Designing a minibinder against a Candida rhodanese domain

The binder covers a mixed surface on a rhodanese domain-containing protein from Candida: a patch of aliphatic and aromatic side chains, bordered by polar and charged residues. All structures and binding outcomes here come from computation, and none has been measured.

Target sequence: MTKIYSFSDLRFISRKTLKNWIQNGLSPSGKFLVIDVRDSDYIGGHIKNSINLPSNTFYDFLPNLYKKLYDDNIKVVVFHCMLSQSRGPSATLKFLRGIEEINQLEIKEHANNIDVFVLKGGFSKWQQDYGLDKSLTDNYNEEIWKFGME

Starting binder, 91 residues: MSLEEEVFESMDESMQTFSPEQFEEFVQVLEGLVGEKSAKNLRRMIRDARAEKNPLKRRILYSMAVDKLLADTGTEEKAEKILSVLEELRQ

This is the structural model for those sequences.
């Protein structure tokens, strides 16, 4: 099946929804993975158990990502960047568009059945609400998020 | 590397290296492409970023400014024009 994805096809989830999944250990569809595509701005913390695939090399790692999702039986993927307004949505589109290029049929079929989301607000909004909660955020540095001090 | 990623990297570098004169020239071109509101927002965000003494805080603020501006461009045509202007102004 050939599907052309556009920006308007992207689905977003709220940080409250993702928080609930982390607290439950599962999404409603099963195992989930959060993919943080921040580059040089991958600082000040990250969402619990997320992996960093920087946007500027994201395309090169796509084949490995599809295989990981298959091997680990991941049912949901959530992409985000700092604001989830540019790099996060772009990586999500690359992911969706790249499924048709997968050569191994079982990996391709698995990828076609993954629920794919962008985390609305990105890490910027996440850290405002959940940065200090170690069950939701790893390696948080509260000080660097206090802008305009002196 | 896609056009969007290329624009992001070029813009990010330029926002950190432009003189006040180069920045103002860029923003004037931007105003014609993405509107007065977006251009005003960029001036504020870059001013705030440049005022930050902590380099990690500056890195975050620059990234937010560039992400927001790139989202406001919306089209490949405008992204190409922005990239061209950045390259010309950078030297």
């Amino acid at each position: 099946m050939t599907k052309i994805y556009s920006f308007s096809d992207l689905r977003f989830i709220s940080r409250k929804t993702l928080k609930n999944w982390i607290q439950n250990g599962l999404s409603p569809s099963g195992k989930f993975l959060v993919i943080d595509v921040r580059d040089s701005d991958y600082i000040g913390g990250h969402i619990k158990n997320s992996i960093n695939l920087p946007s500027n090399t994201f395309y090169d790692f796509l084949p490995n990502l599809y295989k990981k999702l298959y091997d680990d039986n991941i049912k949901v993927v959530v992409f985000h960047c700092m604001l989830s307004q540019s790099r996060g949505p772009s990586a999500t589109l690359k992911f969706l568009r790249g499924i048709e290029e997968i050569n191994q049929l079982e990996i391709k079929e698995h990828a076609n059945n993954i629920d794919v989301f962008v985390l609305k607000g990105g890490f910027s909004k996440w850290q405002q609400d959940y940065g200090l909660d170690k069950s939701l955020t790893d390696n948080y540095n509260e000080e660097i998020w206090k802008f305009g001090m002196e | 590397m896609s056009l969007e990623e290329e624009v992001f990297e070029s813009m990010d570098e330029s926002m950190q290296t432009f003189s006040p004169e180069q920045f103002e020239e860029f923003v004037q071109v931007l105003e014609g492409l993405v509107g007065e509101k977006s251009a005003k927002n960029l001036r504020r965000m870059i001013r705030d970023a440049r005022a930050e003494k902590n380099p990690l805080k500056r890195r975050i603020l620059y990234s937010m400014a560039v992400d927001k501006l790139l989202a406001d461009t919306g089209t490949e045509e405008k992204a190409e024009k922005i990239l061209s202007v950045l390259e010309e102004l950078r030297q």

Each candidate makes substitutions in the running best binder and is compared with it.

What happens with isoleucine in place of Leu56 and proline in place of Ser63, both in helix 4? Leu56 touches target Ile43 and Ile144, and Ser63 hydrogen-bonds to target Asp41 and Arg87. The candidate ranks lower. The Ile43 contact and these bonds disappear, and proline may strain the helix.

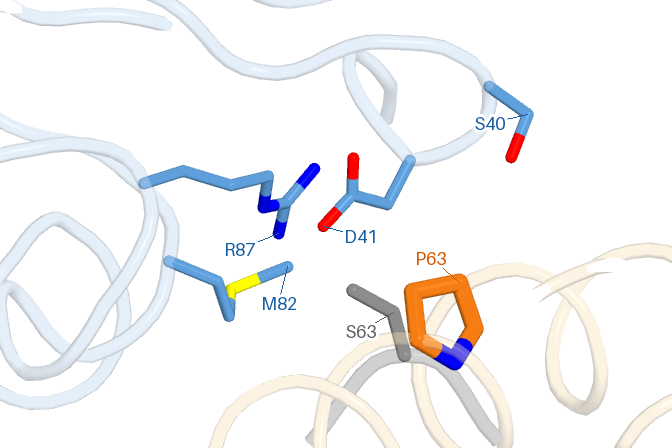
Proline in place of Ser63 near target Asp41 and Arg87, with old side chains gray, new ones orange and target residues blue. Each close-up shows one of several predicted models, with close polar atoms joined by dashes; the text goes by what most predictions agree on, which may be fewer bonds.

How about aspartate in place of Glu5, lysine in place of Glu52 and leucine in place of Ile60? Glu5 in helix 1 pairs with target Lys94, loop residue Glu52 bonds to the target's Gly148 backbone, and Ile60 in helix 4 covers the hydrophobic patch. The modelled interaction gets stronger, and all three are kept. Asp5 retains the salt bridge and adds target Ser55 and Asn56, while Lys52 reaches target Phe147 and Glu150. Leu60 gives up target Met82, but binder Met64 gains target Trp145 and Phe147. Any of these could contribute.

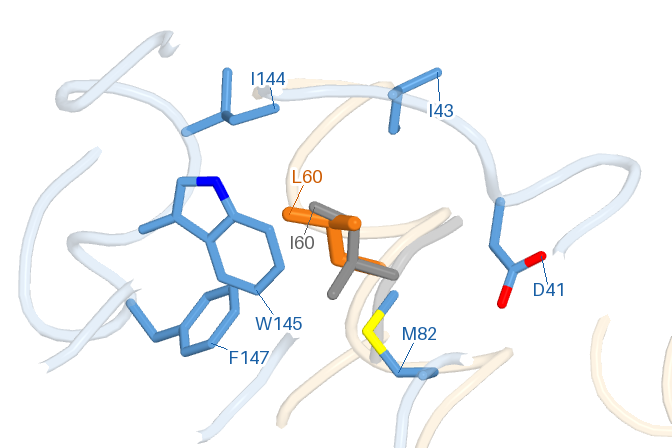
Leucine in place of Ile60 near target Ile43, Trp145 and Phe147.

What follows from aspartate in place of Asn54, isoleucine in place of Arg59 and aspartate in place of Ala71? On the target, Asn54 grazes Ile144 and Glu150, Arg59 meets Ser40 and Ile43, and Ala71 meets Gln85. This ranks far lower. Asp54 sits near target Glu150, so repulsion may be partly responsible.

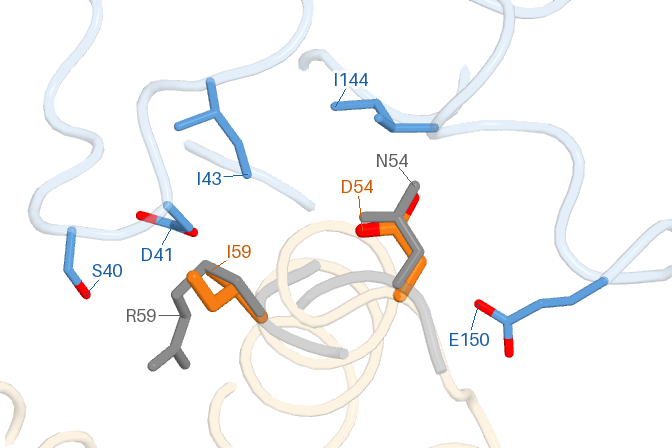
Isoleucine in place of Arg59 and aspartate in place of Asn54, with target Ile43 and Glu150.

What of valine in place of Glu4, aspartate in place of Phe8 and arginine in place of Lys53? Glu4 brushes target Ser90, Phe8 rests against target Arg87, and Lys53's backbone bonds to target Glu150. The set is computed to be very unfavorable. The latter two contacts go, and Asp8 nears target Asp39, which probably repels it.

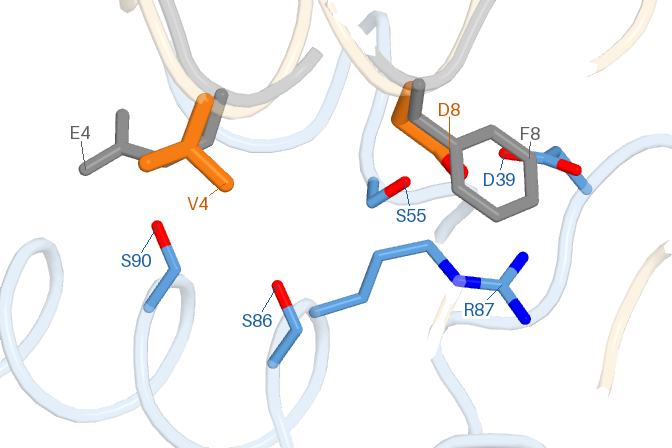
Aspartate in place of Phe8 and valine in place of Glu4, with target Asp39, Arg87 and Ser90.

How do alanine in place of Ser63 and phenylalanine in place of Met64 fare? The serine bonds to target Asp41 and Arg87, and the methionine spans target Met82, Leu83, Trp145 and Phe147. The modelled interaction gets much weaker. Alanine cannot make those bonds, and the ring, perhaps too rigid, misses Trp145 and Phe147.

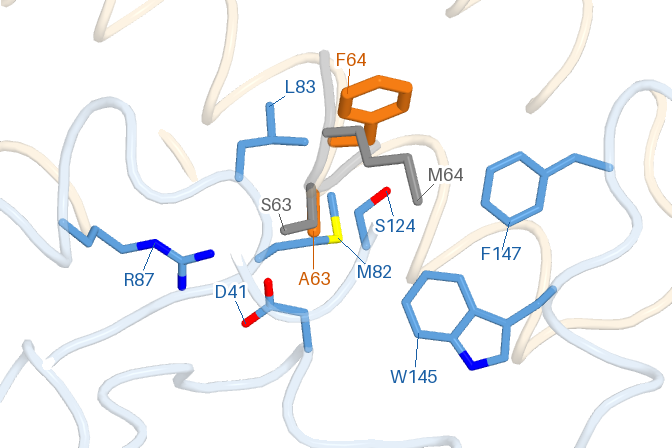
Phenylalanine in place of Met64 and alanine in place of Ser63, with target Asp41, Met82 and Trp145.

And phenylalanine in place of Leu61, which touches target Phe147, with histidine in place of the same Ser63? The candidate ranks far lower. It cannot be reliably placed on the target, so crowding by the larger rings is only a guess.

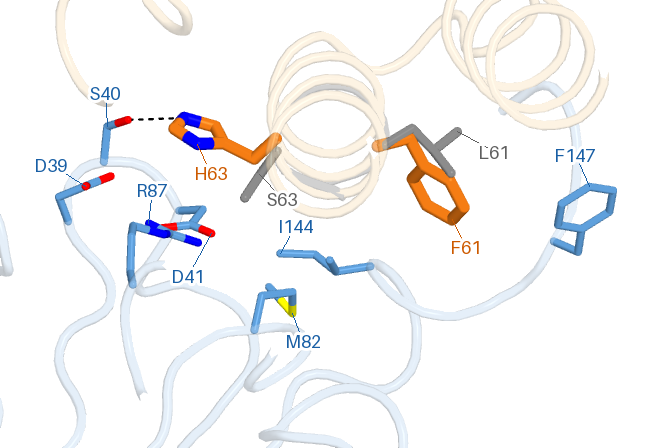
Histidine in place of Ser63 and phenylalanine in place of Leu61, with target Asp41 and Phe147.

What do glutamine in place of Arg59 and tryptophan in place of Leu60 do? Arg59 lies against target Ser40 and Ile43, and Leu60 against the hydrophobic patch. The pair is computed to be strongly unfavorable, and its position is uncertain. Tryptophan may be too bulky here.

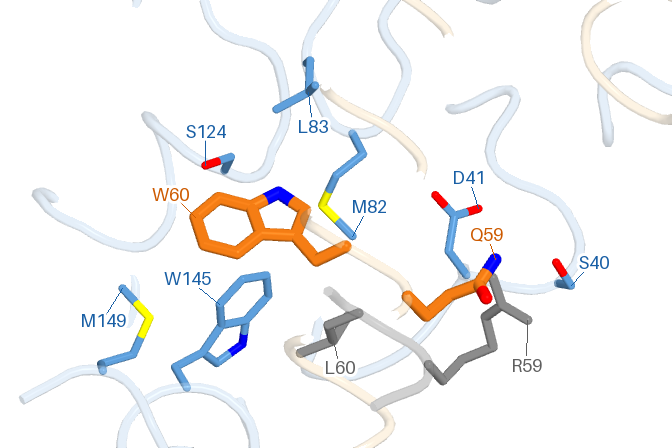
Tryptophan in place of Leu60 and glutamine in place of Arg59, with target Ser40, Met82 and Trp145.

What about lysine in place of Asp48 in helix 3 and isoleucine in place of Asp72 in helix 4? Neither aspartate touches the target consistently. This ranks higher and becomes the running best. The new residues also lack steady contacts, but binder Glu4 now meets target Ser86 and Arg87, and binder Asp12 bonds to target Ser40. The effect may be indirect, through overall charge or helix positioning.

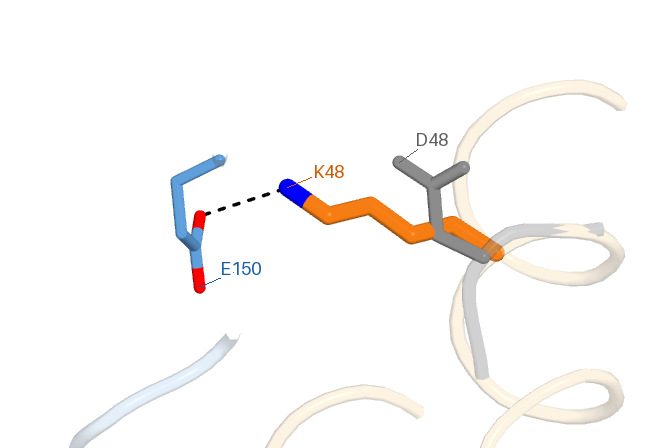
Lysine in place of Asp48, with target Glu150.

Where do isoleucine in place of Leu60 and lysine in place of Met64, both on the hydrophobic patch, leave us? The ranking is essentially unchanged, and neither is kept. Ile60 regains target Met82, while Lys64 trades target Trp145 and Phe147 for a hydrogen bond to target Ser124. Gains and losses may cancel.

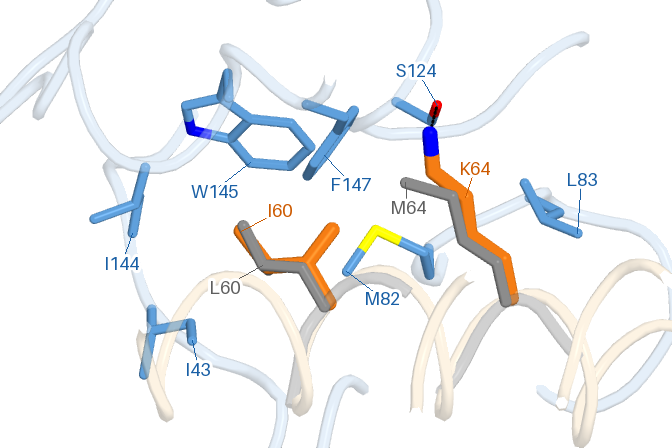
Isoleucine in place of Leu60 and lysine in place of Met64, with target Met82, Ser124 and Phe147.

What comes of arginine in place of Lys57 and serine in place of Thr75? Lys57 in helix 4 pairs with target Glu143 and touches target Ile144, Lys146 and Phe147, while loop residue Thr75 has no steady partner. The pair is computed to be favorable and carries forward. Arg57 keeps those partners, adding a bond to Glu143's backbone and a salt bridge to target Glu150. Ser75 stays unengaged, so arginine's broad charged group is the likelier cause, though it is not tested alone.

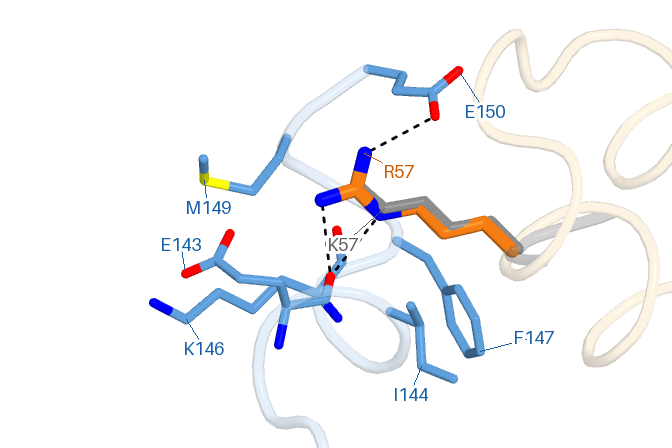
Arginine in place of Lys57, with target Glu143, Phe147 and Glu150.

How does the binder respond to arginine in place of Lys53 and glutamine in place of Asn54? Both loop residues bond to target Glu150 through their backbones. It ranks far lower. Those bonds survive, so local contacts do not explain this, although binder Glu4 and Lys68 lose some packing elsewhere.

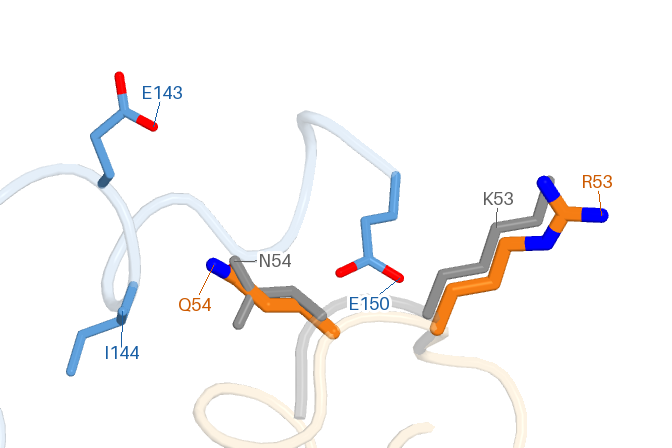
Glutamine in place of Asn54 and arginine in place of Lys53, with target Glu150.

What would you expect from tryptophan in place of Arg57, which bridges target Glu143 and Glu150, and glutamine in place of Arg59, beside target Ser40 and Ile43? The modelled interaction weakens sharply, with no dependable arrangement. Removing positive charges beside an acidic surface is a plausible cause.

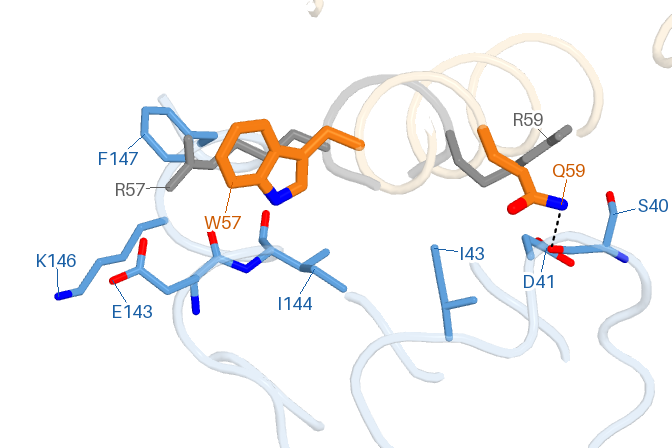
Tryptophan in place of Arg57 and glutamine in place of Arg59, with target Ile43 and Glu143.

What if we take tyrosine in place of Asp12 and threonine in place of Lys52? Asp12 bonds to target Ser40, and Lys52 engages target Phe147 and Glu150. The result is computed to be very unfavorable. Neither newcomer holds a steady contact, suggesting that two separate footholds are lost.

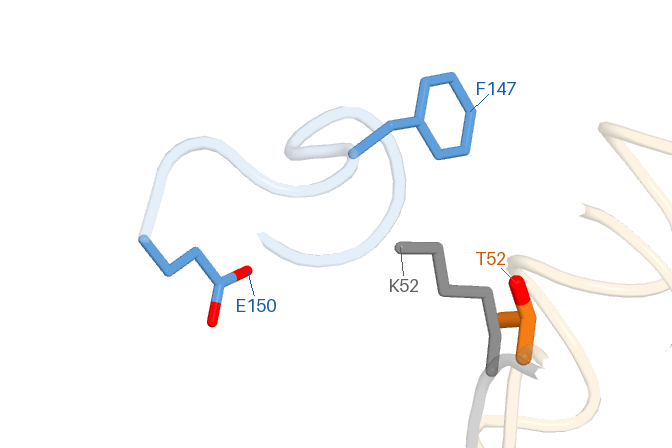
Threonine in place of Lys52, with target Phe147 and Glu150.

How about tryptophan in place of Glu4, asparagine in place of Lys53 and glutamine in place of Leu61? Glu4 now bonds to target Ser86 and Ser90, Lys53's backbone bonds to target Glu150, and Leu61 touches target Phe147. This ranks far lower and cannot be placed with confidence. Lost hydrogen bonding and hydrophobic contact could both matter.

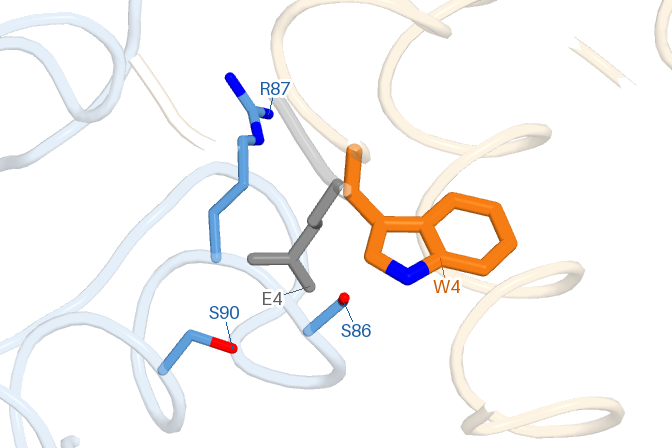
Tryptophan in place of Glu4, laid onto the earlier design's pose, with target Ser86, Arg87 and Ser90.

And phenylalanine in place of Asp12, the partner of target Ser40, with glutamate in place of Arg57, the partner of target Glu143 and Glu150? The modelled interaction gets far weaker. The geometry is unresolved, but those glutamates would probably repel Glu57.

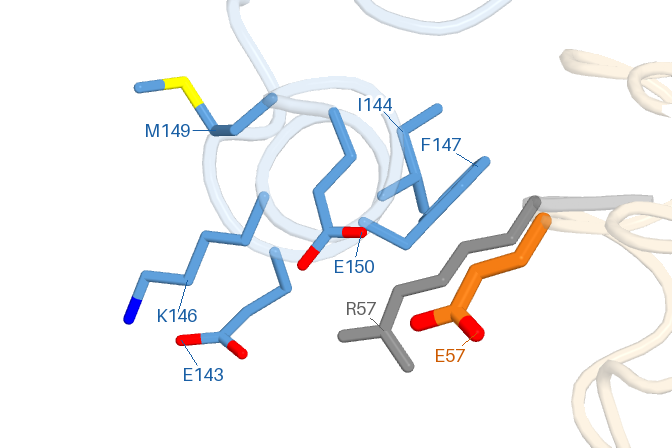
Glutamate in place of Arg57, with target Glu143 and Glu150.

What happens with arginine in place of Phe8, against target Arg87, and glutamate in place of Lys52, against target Phe147 and Glu150? The candidate ranks much lower. Arg8 sits beside the like-charged Arg87, and Glu52 has no steady partner. Mismatched charges probably outweigh contacts gained elsewhere.

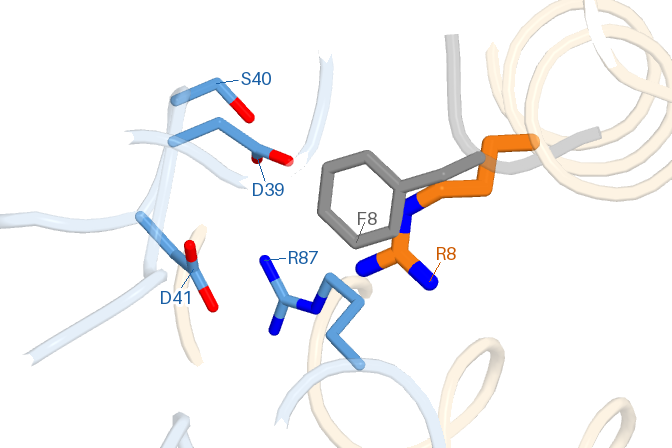
Arginine in place of Phe8, with target Asp39 and Arg87.

What of valine in place of Glu4, which bonds to target Ser86 and Ser90, and glycine in place of Ser63, which bonds to target Asp41? The pair is computed to be strongly unfavorable. Val4 meets target Asp39 instead, and Gly63 only skims the surface. The missing hydrogen bonds may be responsible, and glycine could loosen the helix.

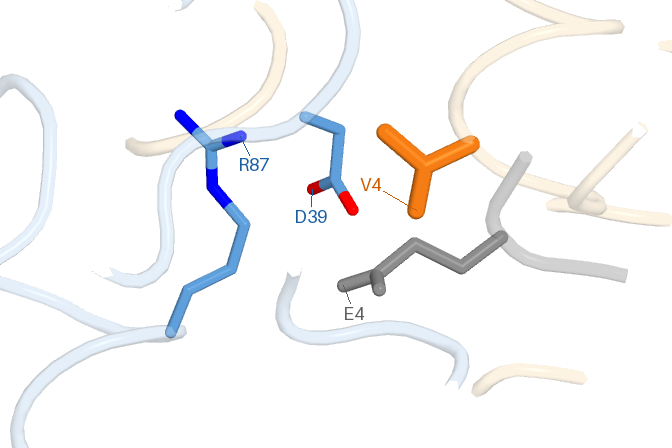
Valine in place of Glu4, with the old binder laid onto the new pose near target Asp39 and Arg87.

How do serine in place of Asn54 and histidine in place of Leu70 fare? Asn54's backbone bonds to target Glu150, and Leu70 in helix 4 touches target Ser86. The candidate ranks far lower. With no trustworthy placement, contacts cannot tell us why.

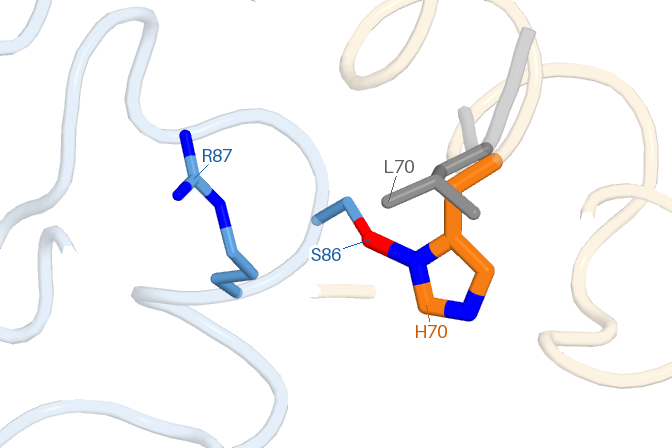
Histidine in place of Leu70, with target Ser86 and Arg87.

The overall best carries Asp5, Lys48, Lys52, Arg57, Leu60, Ile72 and Ser75. It ranks far higher than the start, and its interface is predicted with confidence.

Final sequence: MSLEDEVFESMDESMQTFSPEQFEEFVQVLEGLVGEKSAKNLRRMIRKARAKKNPLRRRLLYSMAVDKLLAITGSEEKAEKILSVLEELRQ

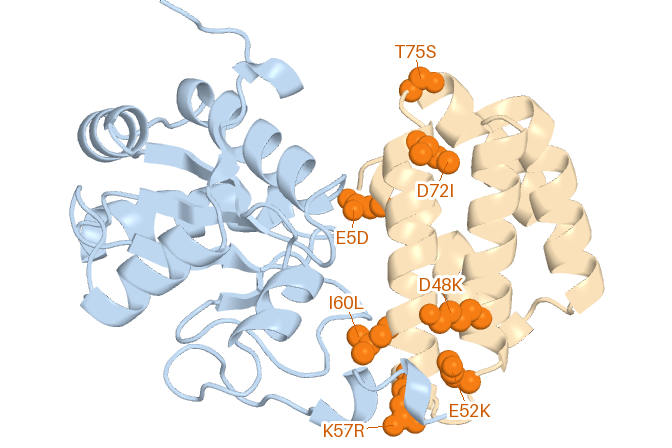
The final complex, with the target pale blue, the binder pale orange and side chains that differ from the start as orange spheres.

What, then, does this target want? Since substitutions come in groups, single-position preferences are inferences. The predictions favor a helix that lays aliphatic side chains at binder positions 56, 60, 61 and 64 across the patch around target Ile43, Trp145 and Phe147, although flexible lysine at 64 is tolerated alongside Ile60. They favor positive residues at binder positions 52 and 57 near target Glu150, and keeping binder Arg59 and the small, hydrogen-bonding Ser63. In helix 1, they favor Phe8 against target Arg87, with Glu4, Asp5 and Asp12 bonding to target serines. They disfavor new like-charge pairings, bulky rings along the contact face of helix 4, and the changes tried at binder Lys53 and Asn54.